The target is RimM from an unclassified Prevotella, a maturation factor that assists assembly of the small ribosomal subunit. The sequence used here may represent one domain of the protein.

Target sequence: MITRGMLTPAGEFNKPHGIKGEISASFDPRVDVGALKCVVAEVNGLFVPFFIDAIRSRGADAVLLTIDGITDENEAKLLSRKPLYLLNGDAALAADDEDDGFYAEDLVGFSALDEDGAVIGKIAGVDSTTANVLFVIDRPDGSEALVPVADEFIDGIDPESATITLRLPDGLL

The starting binder is a helical miniprotein of 66 residues: SPPYSFMENLRMIERGDSELEDNVREIRENYPQFEGDLREFESAIEAGDYVKAAIILANISWELRR

In silico complex, binder last:
Amino acid sequence: MITRGMLTPAGEFNKPHGIKGEISASFDPRVDVGALKCVVAEVNGLFVPFFIDAIRSRGADAVLLTIDGITDENEAKLLSRKPLYLLNGDAALAADDEDDGFYAEDLVGFSALDEDGAVIGKIAGVDSTTANVLFVIDRPDGSEALVPVADEFIDGIDPESATITLRLPDGLL
Amino acid sequence: SPPYSFMENLRMIERGDSELEDNVREIRENYPQFEGDLREFESAIEAGDYVKAAIILANISWELRR
Repeated sequence: MITRGMLTPAGEFNKPHGIKGEISASFDPRVDVGALKCVVAEVNGLFVPFFIDAIRSRGADAVLLTIDGITDENEAKLLSRKPLYLLNGDAALAADDEDDGFYAEDLVGFSALDEDGAVIGKIAGVDSTTANVLFVIDRPDGSEALVPVADEFIDGIDPESATITLRLPDGLL
Repeated sequence: SPPYSFMENLRMIERGDSELEDNVREIRENYPQFEGDLREFESAIEAGDYVKAAIILANISWELRR
């Protein structure tokens, strides 16, 4: 049985959309909506898994969910206004899993090294103004470098030395 | 196939659909680890708590899809 301790709050269900059982939902910004497969809601004091058949965007701040077994507006009303949970370790929360508990903002102040151990600079911040989240790196020459926060660019993180090692393609800097 | 959604299970319970009995038998025969859950399902049915009964089956379906 799913218990509350297995769950992370991740957004809310809003209201039914249309006649085919879609429901609008809003998600916390960290959630990778494209990776959603299963969402959880409380029904009569018990937690119920709901499998996602399809997802489509509706404006900047909401998505429309098609949920397995929910086929009309009246059925979708079951979820209206409910908190939306994800199971702990869900792939849609991959920033928590893939970072081994490190968030990009927790790395502000770290020294950035290349794969040879040479200093690239210091992480001064995180830029979230685009679709791609970027490390903002202050270079020793006073210039600024932008490096995507993505696994293909991160070779390793050492919290004891406050360092991050980056795999950078030629010419990125 | 035994892994039906919460809503499908609830509809089958409320309608007395014979496919529900077949699904429960298939789970019991193939997945003995759910015997405790299936006894709770039966108790919920006897108590008329059909929402709880459907939730138990939905949780089994989730375990099978993991």

The site centres on the target's largely hydrophobic stretch of strand from Leu46 to Phe51. Around it lie the target's N-terminus, a loop bearing Asp68 and Gly69, and a helix bearing Glu75 and Leu78, and the binder meets this surface with its first and fourth helices. All structures here are predictions, and each statement about binding is computed from them rather than measured. Every design makes changes to the binder and is compared with the baseline, the best design up to that point.

## Design 1: N9Y

With N9Y, in the first helix, the modelled interface improves. Neither asparagine nor tyrosine makes steady contact with the target, and binder Ala58 loses its contact with target Pro49, so the contacts do not explain the gain. Tyr9 is carried forward into the baseline.

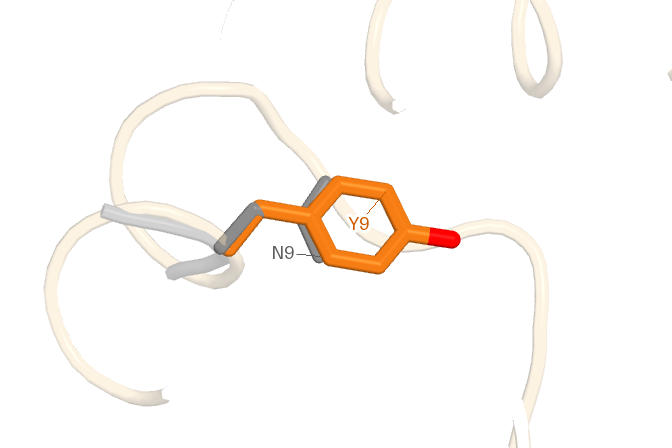
N9Y, with the old side chain in gray and the new in orange; target residues, blue in the close-ups, are too distant to appear here. Dashes in these pictures mark polar contacts in a single prediction; the text counts only contacts that most of the models share.

## Design 2: F6I, V51N, R65D

Combining F6I, V51N and R65D makes predicted binding much weaker, and the binder can no longer be placed reliably. In the baseline, Phe6 rests against target Val48, Phe50 and Leu78, while Val51 is peripheral. Binder Arg65 forms a salt bridge with target Asp68, which an aspartate could repel. The separate effects cannot be resolved, and the baseline stands.

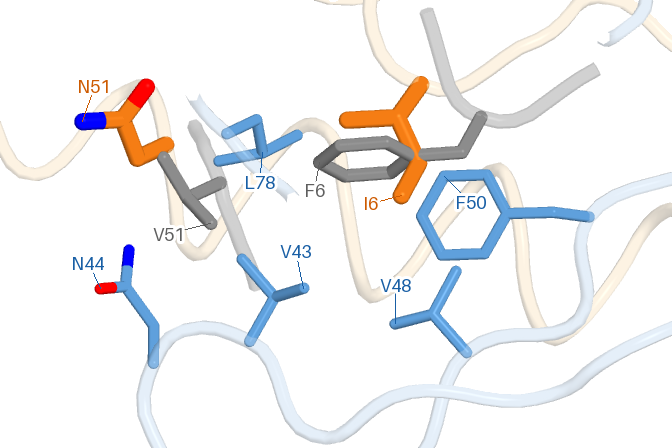
F6I and V51N, with target Val43, Asn44, Val48, Phe50 and Leu78.

## Design 3: I55M, N59L

I55M and N59L, both in the fourth helix, are predicted to impair binding severely. Met55 retains target Leu46 and Val48 but loses Val43. Binder Asn59 donates or accepts hydrogen bonds at the backbone of target Ile2 and Phe47, whereas leucine offers only nonpolar contact, with target Met1, Ile2 and Pro49. Either change could contribute, and neither is kept.

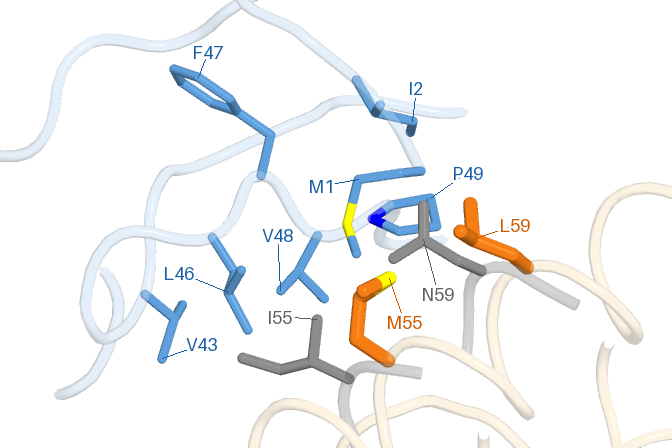
I55M and N59L, with target Met1, Ile2, Val43 and Leu46 through Pro49.

## Design 4: E8A, I55L, W62F

Under E8A, I55L and W62F, the modelled interface deteriorates sharply. Binder Trp62 spans target Ile2, Met6, Pro49, Phe51 and Leu87, but the smaller phenylalanine reaches only Phe51. Leu55 trades target Val43 for Met1, and Ala8 removes a negative charge near target Asp68. The lost reach of the indole ring is a plausible, though untested, cause. The set is discarded.

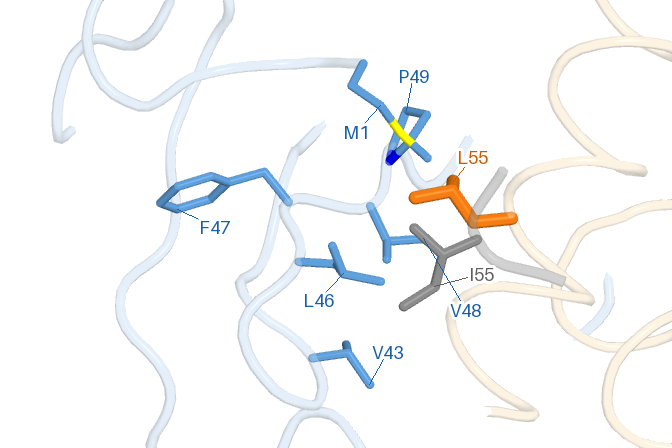
I55L, with target Met1, Val43, Leu46 and Val48.

## Design 5: S5A, D37E, R65L

S5A, D37E and R65L together are expected to hurt. Ala5 stays beside target Asp68 without serine's hydrogen bond to its backbone, and Leu65 keeps target Phe51 without the salt bridge to Asp68. Glu37 loses a faint contact with target Met1. No single loss can be blamed, and the baseline is retained.

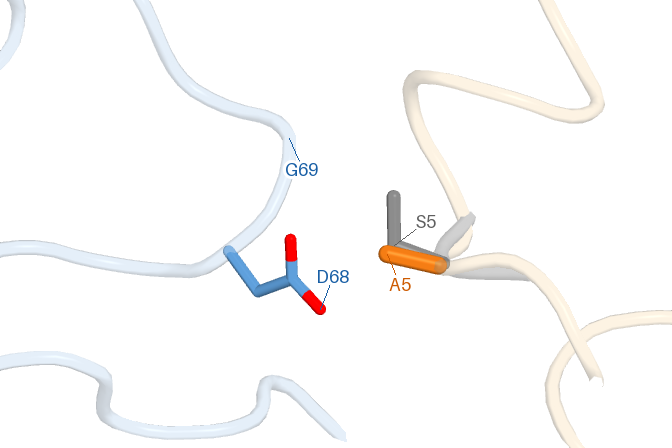
S5A, with target Asp68 and Gly69.

## Design 6: M7R, R65A

The pair M7R and R65A is predicted to be strongly deleterious. Binder Met7 lies against target Gly69 and Glu75; arginine keeps only Gly69, forming no salt bridge with the glutamate. Ala65 is too short to reach target Phe51 or Asp68, and binder Ser5 also loses its packing against Asp68. Both changes are dropped.

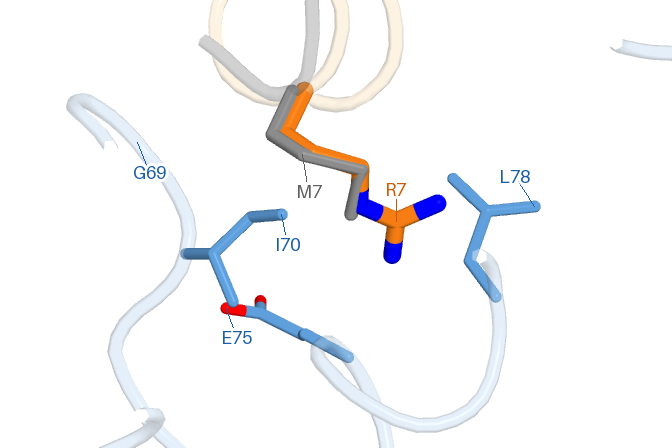
M7R, with target Gly69, Ile70, Glu75 and Leu78.

## Design 7: E8V, V51I, R65W

E8V, V51I and R65W are jointly predicted to be neutral. Trp65 gives up the salt bridge but lies against target Lys37, Cys38 and Phe51, while binder Trp62 loses Phe51. Val8 removes the like charge near target Asp68, to which binder Ser5 gains a hydrogen bond, and Ile51 remains peripheral. Gains may offset losses, suggesting that the salt bridge is replaceable. The baseline stays.

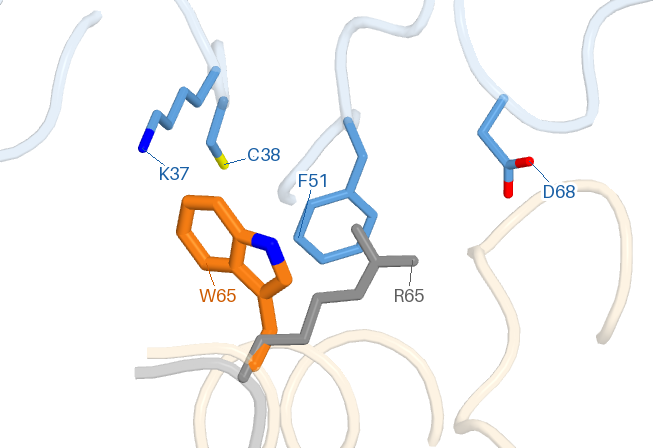
R65W, with target Lys37, Cys38, Phe51 and Asp68.

## Design 8: N59L

N59L alone makes predicted binding far weaker. Leucine again touches target Met1, Ile2 and Pro49, but cannot hydrogen-bond to the backbone of Ile2 and Phe47. Although similar in size to asparagine, it probably covers these polar groups without satisfying them. This change, which is rejected, could by itself account for design 3.

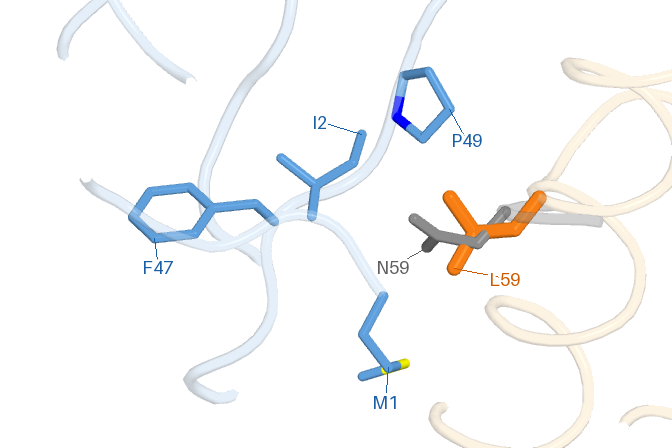
N59L, with target Met1, Ile2, Phe47 and Pro49.

## Design 9: F6I

On its own, F6I is predicted to impair binding greatly, leaving the binder's position uncertain. Isoleucine is hydrophobic, but shorter than phenylalanine and branched near the backbone, so it probably cannot cover target Val48, Phe50 and Leu78 as the ring does. This change would suffice to explain design 2, and Phe6 stays.

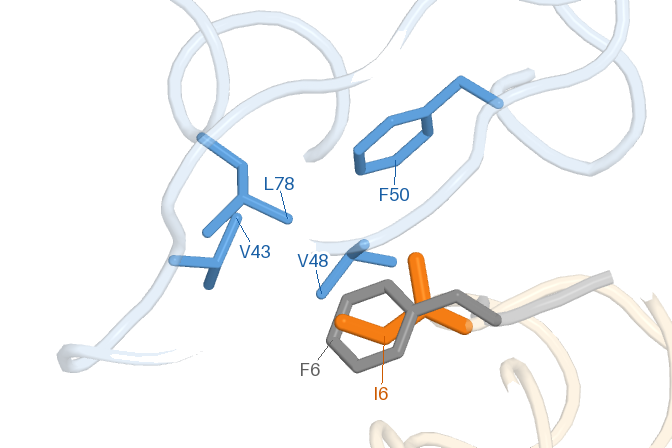
F6I, with target Val43, Val48, Phe50 and Leu78.

## Design 10: S5P, M7I, N59S

With S5P, M7I and N59S, the modelled interface deteriorates greatly, and no dependable arrangement emerges. The baseline residues engage target Asp68, Gly69 and Glu75, and the backbone of Ile2 and Phe47. Ser59 is polar but may be too short to replace the amide, although the other changes obscure its effect. The combination is set aside.

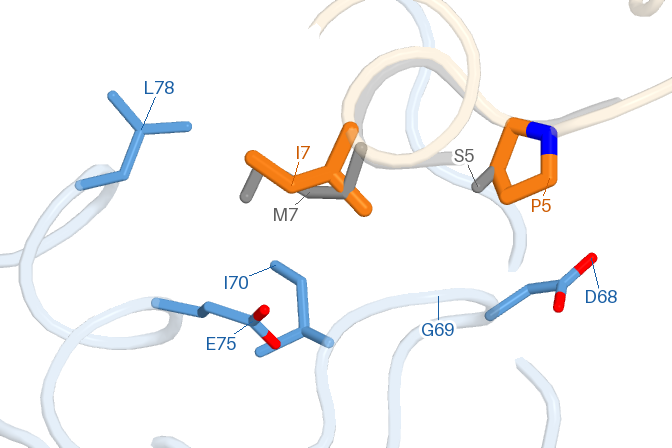
M7I and S5P, with target Asp68, Gly69, Ile70, Glu75 and Leu78.

## Design 11: I55F

The single change I55F is expected to hurt considerably, and the model finds no convincing placement for the binder. Ile55 fits against target Val43, Leu46 and Val48, where a larger, rigid ring probably disturbs the close fit. Isoleucine is retained.

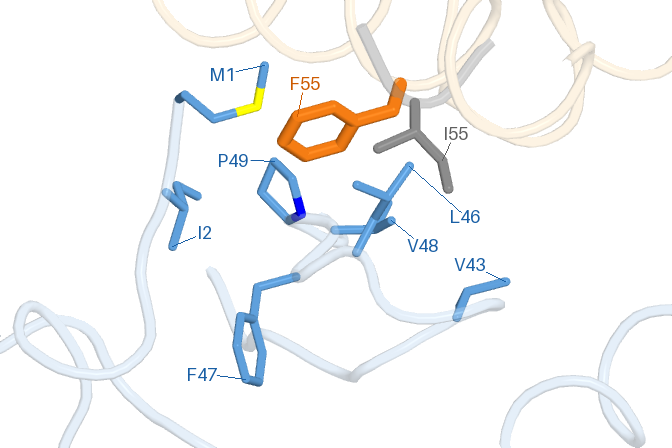
I55F, with target Val43, Leu46, Val48 and their neighbours.

## Design 12: F6Y, I55E

Predicted binding is much weaker with F6Y and I55E, and the geometry of the complex is unresolved. Both original binder residues contact target Val48 and its nonpolar neighbours. Adding a hydroxyl and a carboxylate there may impose a desolvation cost, though tyrosine cannot be judged separately. Neither change is adopted.

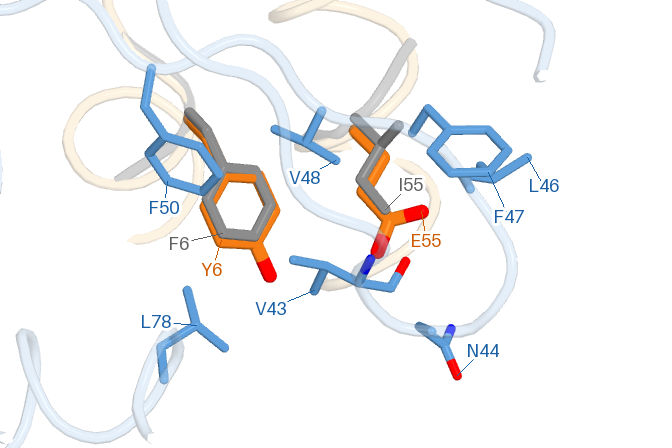
I55E and F6Y, with target Val43, Leu46, Val48, Phe50 and Leu78.

## Design 13: M7R, D37F, W62H

M7R, D37F and W62H are predicted to be highly deleterious, giving no trustworthy binding mode. Histidine is smaller and more polar than tryptophan, and seems ill suited to the hydrophobic surface around target Pro49, Phe51 and Leu87. However, M7R also features in design 6, and binder Asp37 grazes target Met1, so the cause remains open. The baseline is unchanged.

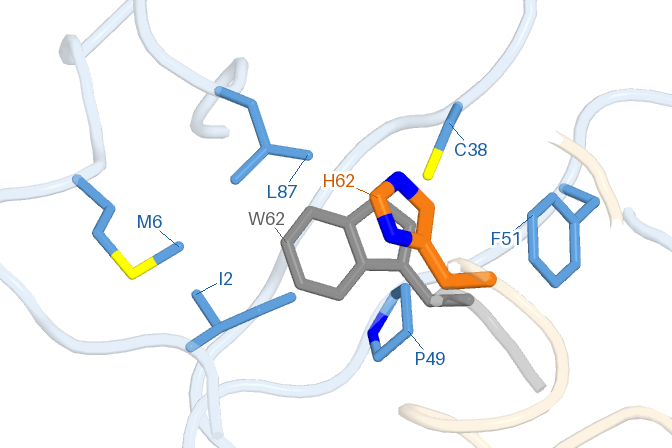
W62H, with target Ile2, Met6, Cys38, Pro49, Phe51 and Leu87.

## Design 14: S5P, V51I

Together, S5P and V51I are predicted to improve binding. Pro5 stays against target Asp68 without serine's hydrogen bond, which is therefore dispensable in this setting. Ile51, like valine, only brushes target Val43 and Asn44, and binder Ala58 regains target Pro49. Proline may stiffen the loop preceding the first helix, but neither change is isolated. Both enter the baseline.

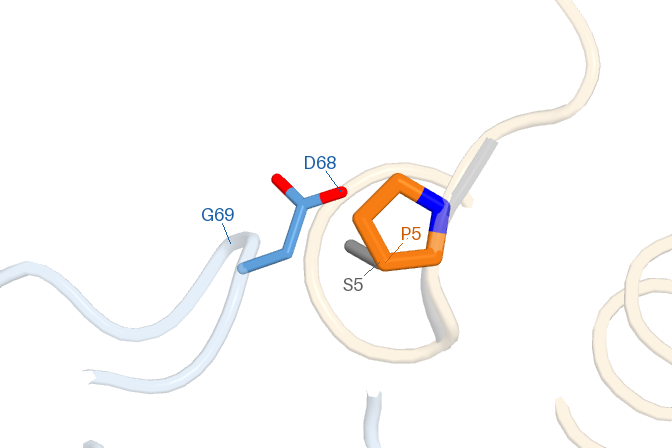
S5P, with target Asp68 and Gly69.

## Design 15: P3T, N23V, E35A

With P3T, N23V and E35A, predicted binding is stronger. These positions lie in the binder's N-terminal loop, second helix and third helix, and none touches the target steadily before or after. The contacts offer no explanation, though an effect on the binder's own fold is possible. All three are carried forward.

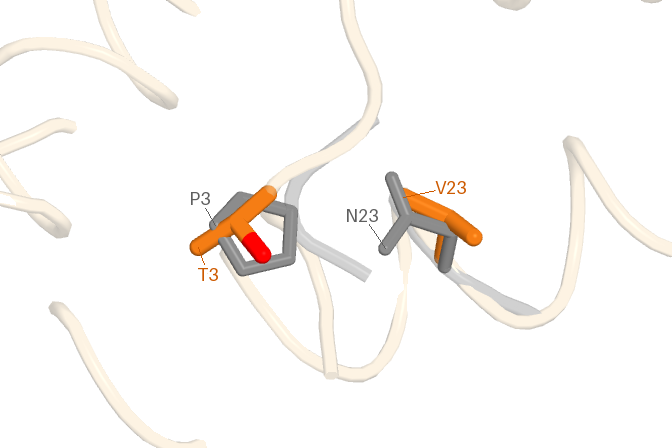
P3T and N23V, with no target residue near enough to be drawn.

## Design 16: F6S, D37H, I55V

The modelled interface deteriorates markedly under F6S, D37H and I55V. Ser6 hydrogen-bonds to the backbone of target Pro49 but abandons Val48, Phe50 and Leu78. Val55 preserves contact with target Leu46 and Val48, and His37 remains marginal. Loss of the aromatic ring is the likeliest cause, given design 9. The baseline is kept.

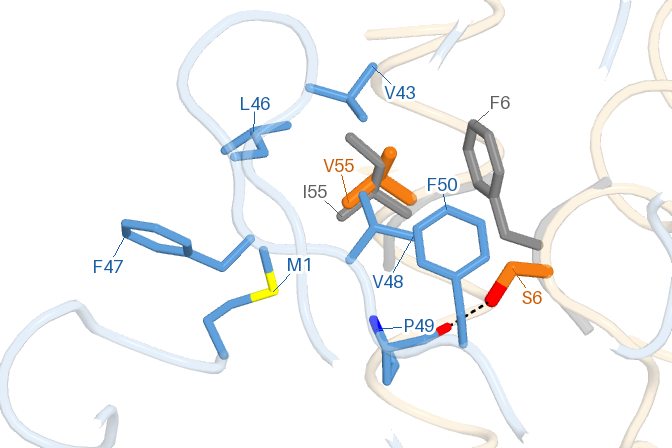
I55V and F6S, with target Met1, Val43 and Leu46 through Phe50.

## Design 17: I55F, S61W, R65L

I55F, S61W and R65L are predicted to impair binding substantially. The binder shifts, with Phe55 meeting target Met1 as well as Leu46 and Val48. Both Trp61 and Leu65 lose target Phe51, and the salt bridge to Asp68 disappears. New contacts from binder Tyr4 to target Pro49 and Phe51 evidently do not compensate. The result is consistent with design 11, and nothing is kept.

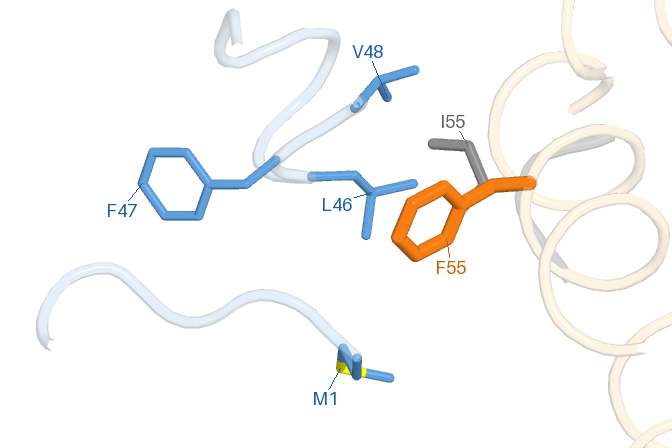
I55F, with the old binder laid onto the new pose, beside target Met1, Leu46, Phe47 and Val48.

## Design 18: R11P

R11P is expected to hurt. Binder Arg11 hydrogen-bonds to the backbone of target Gly69 and forms a salt bridge with Glu75, whereas proline makes no steady contact. Losing these polar interactions probably matters, and proline may also distort the first helix. Arginine remains.

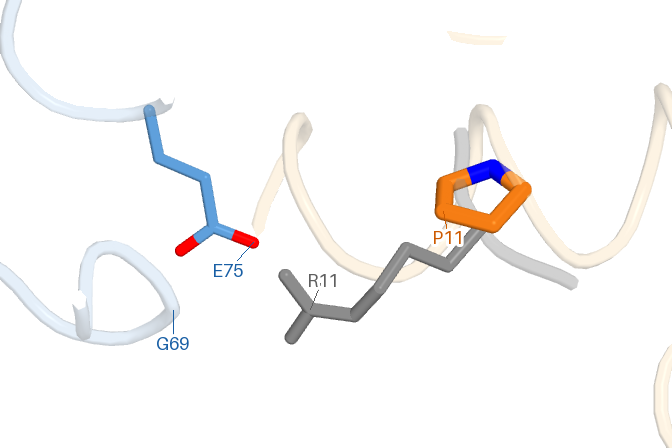
R11P, with target Gly69 and Glu75.

## Design 19: R11M, K52L

R11M with K52L is predicted to be deleterious. Methionine suits a helix but lacks the guanidinium group, and only skims target Glu75. Leu52 has less contact with target Leu46 than lysine does. The result supports a role for arginine's polar interactions, although K52L may contribute, and both changes are rejected.

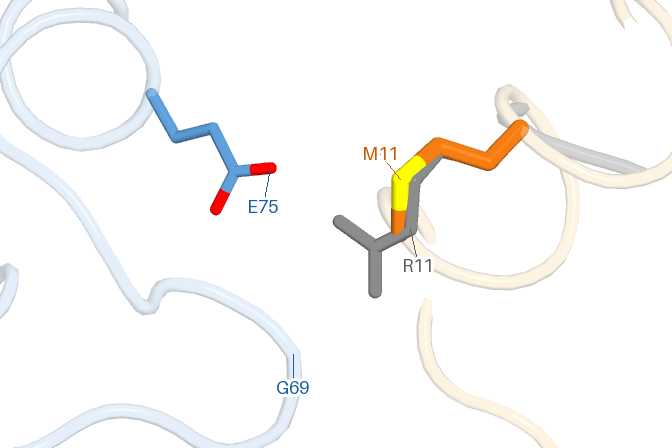
R11M, with target Gly69 and Glu75.

## What the predictions favor

Design 15 is the best overall, carrying P3T, S5P, N9Y, N23V, E35A and V51I. Its interface is modelled with confidence, and its predicted binding is far stronger than that of the starting binder.

Final sequence: SPTYPFMEYLRMIERGDSELEDVVREIRENYPQFAGDLREFESAIEAGDYIKAAIILANISWELRR

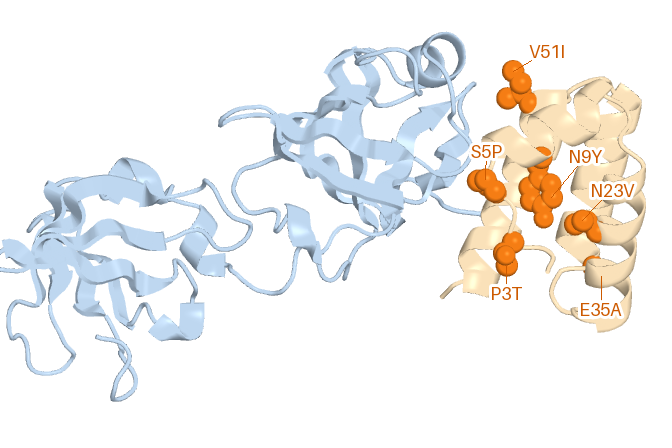
The final complex, with the target in pale blue, the binder in pale orange and side chains that differ from the start as orange spheres.

The predictions favor a closely fitted hydrophobic core with specific polar partners. The clearest preferences, supported by single changes, are an aromatic Phe6 over target Val48, Phe50 and Leu78, a compact aliphatic Ile55 against target Leu46 and Val48, and the Asn59 amide at the backbone of target Ile2 and Phe47. Binder Arg11 is favored beside target Gly69 and Glu75.

On the weaker evidence of combined changes, the models also prefer the broad ring of Trp62 across target Pro49, Phe51 and Leu87, and Met7 beside target Gly69 and Glu75. Binder position 65 appears to suit a large side chain reaching target Phi51's surroundings, whether arginine paired with Asp68 or tryptophan extending to Lys37 and Cys38.

The predicted gains come from the margins of the interface and beyond, including the pairing of binder Pro5 and Ile51. The models argue against shrinking Phe6 or Trp62, enlarging or charging Ile55, and replacing the polar groups of Asn59 or Arg11 with nonpolar side chains.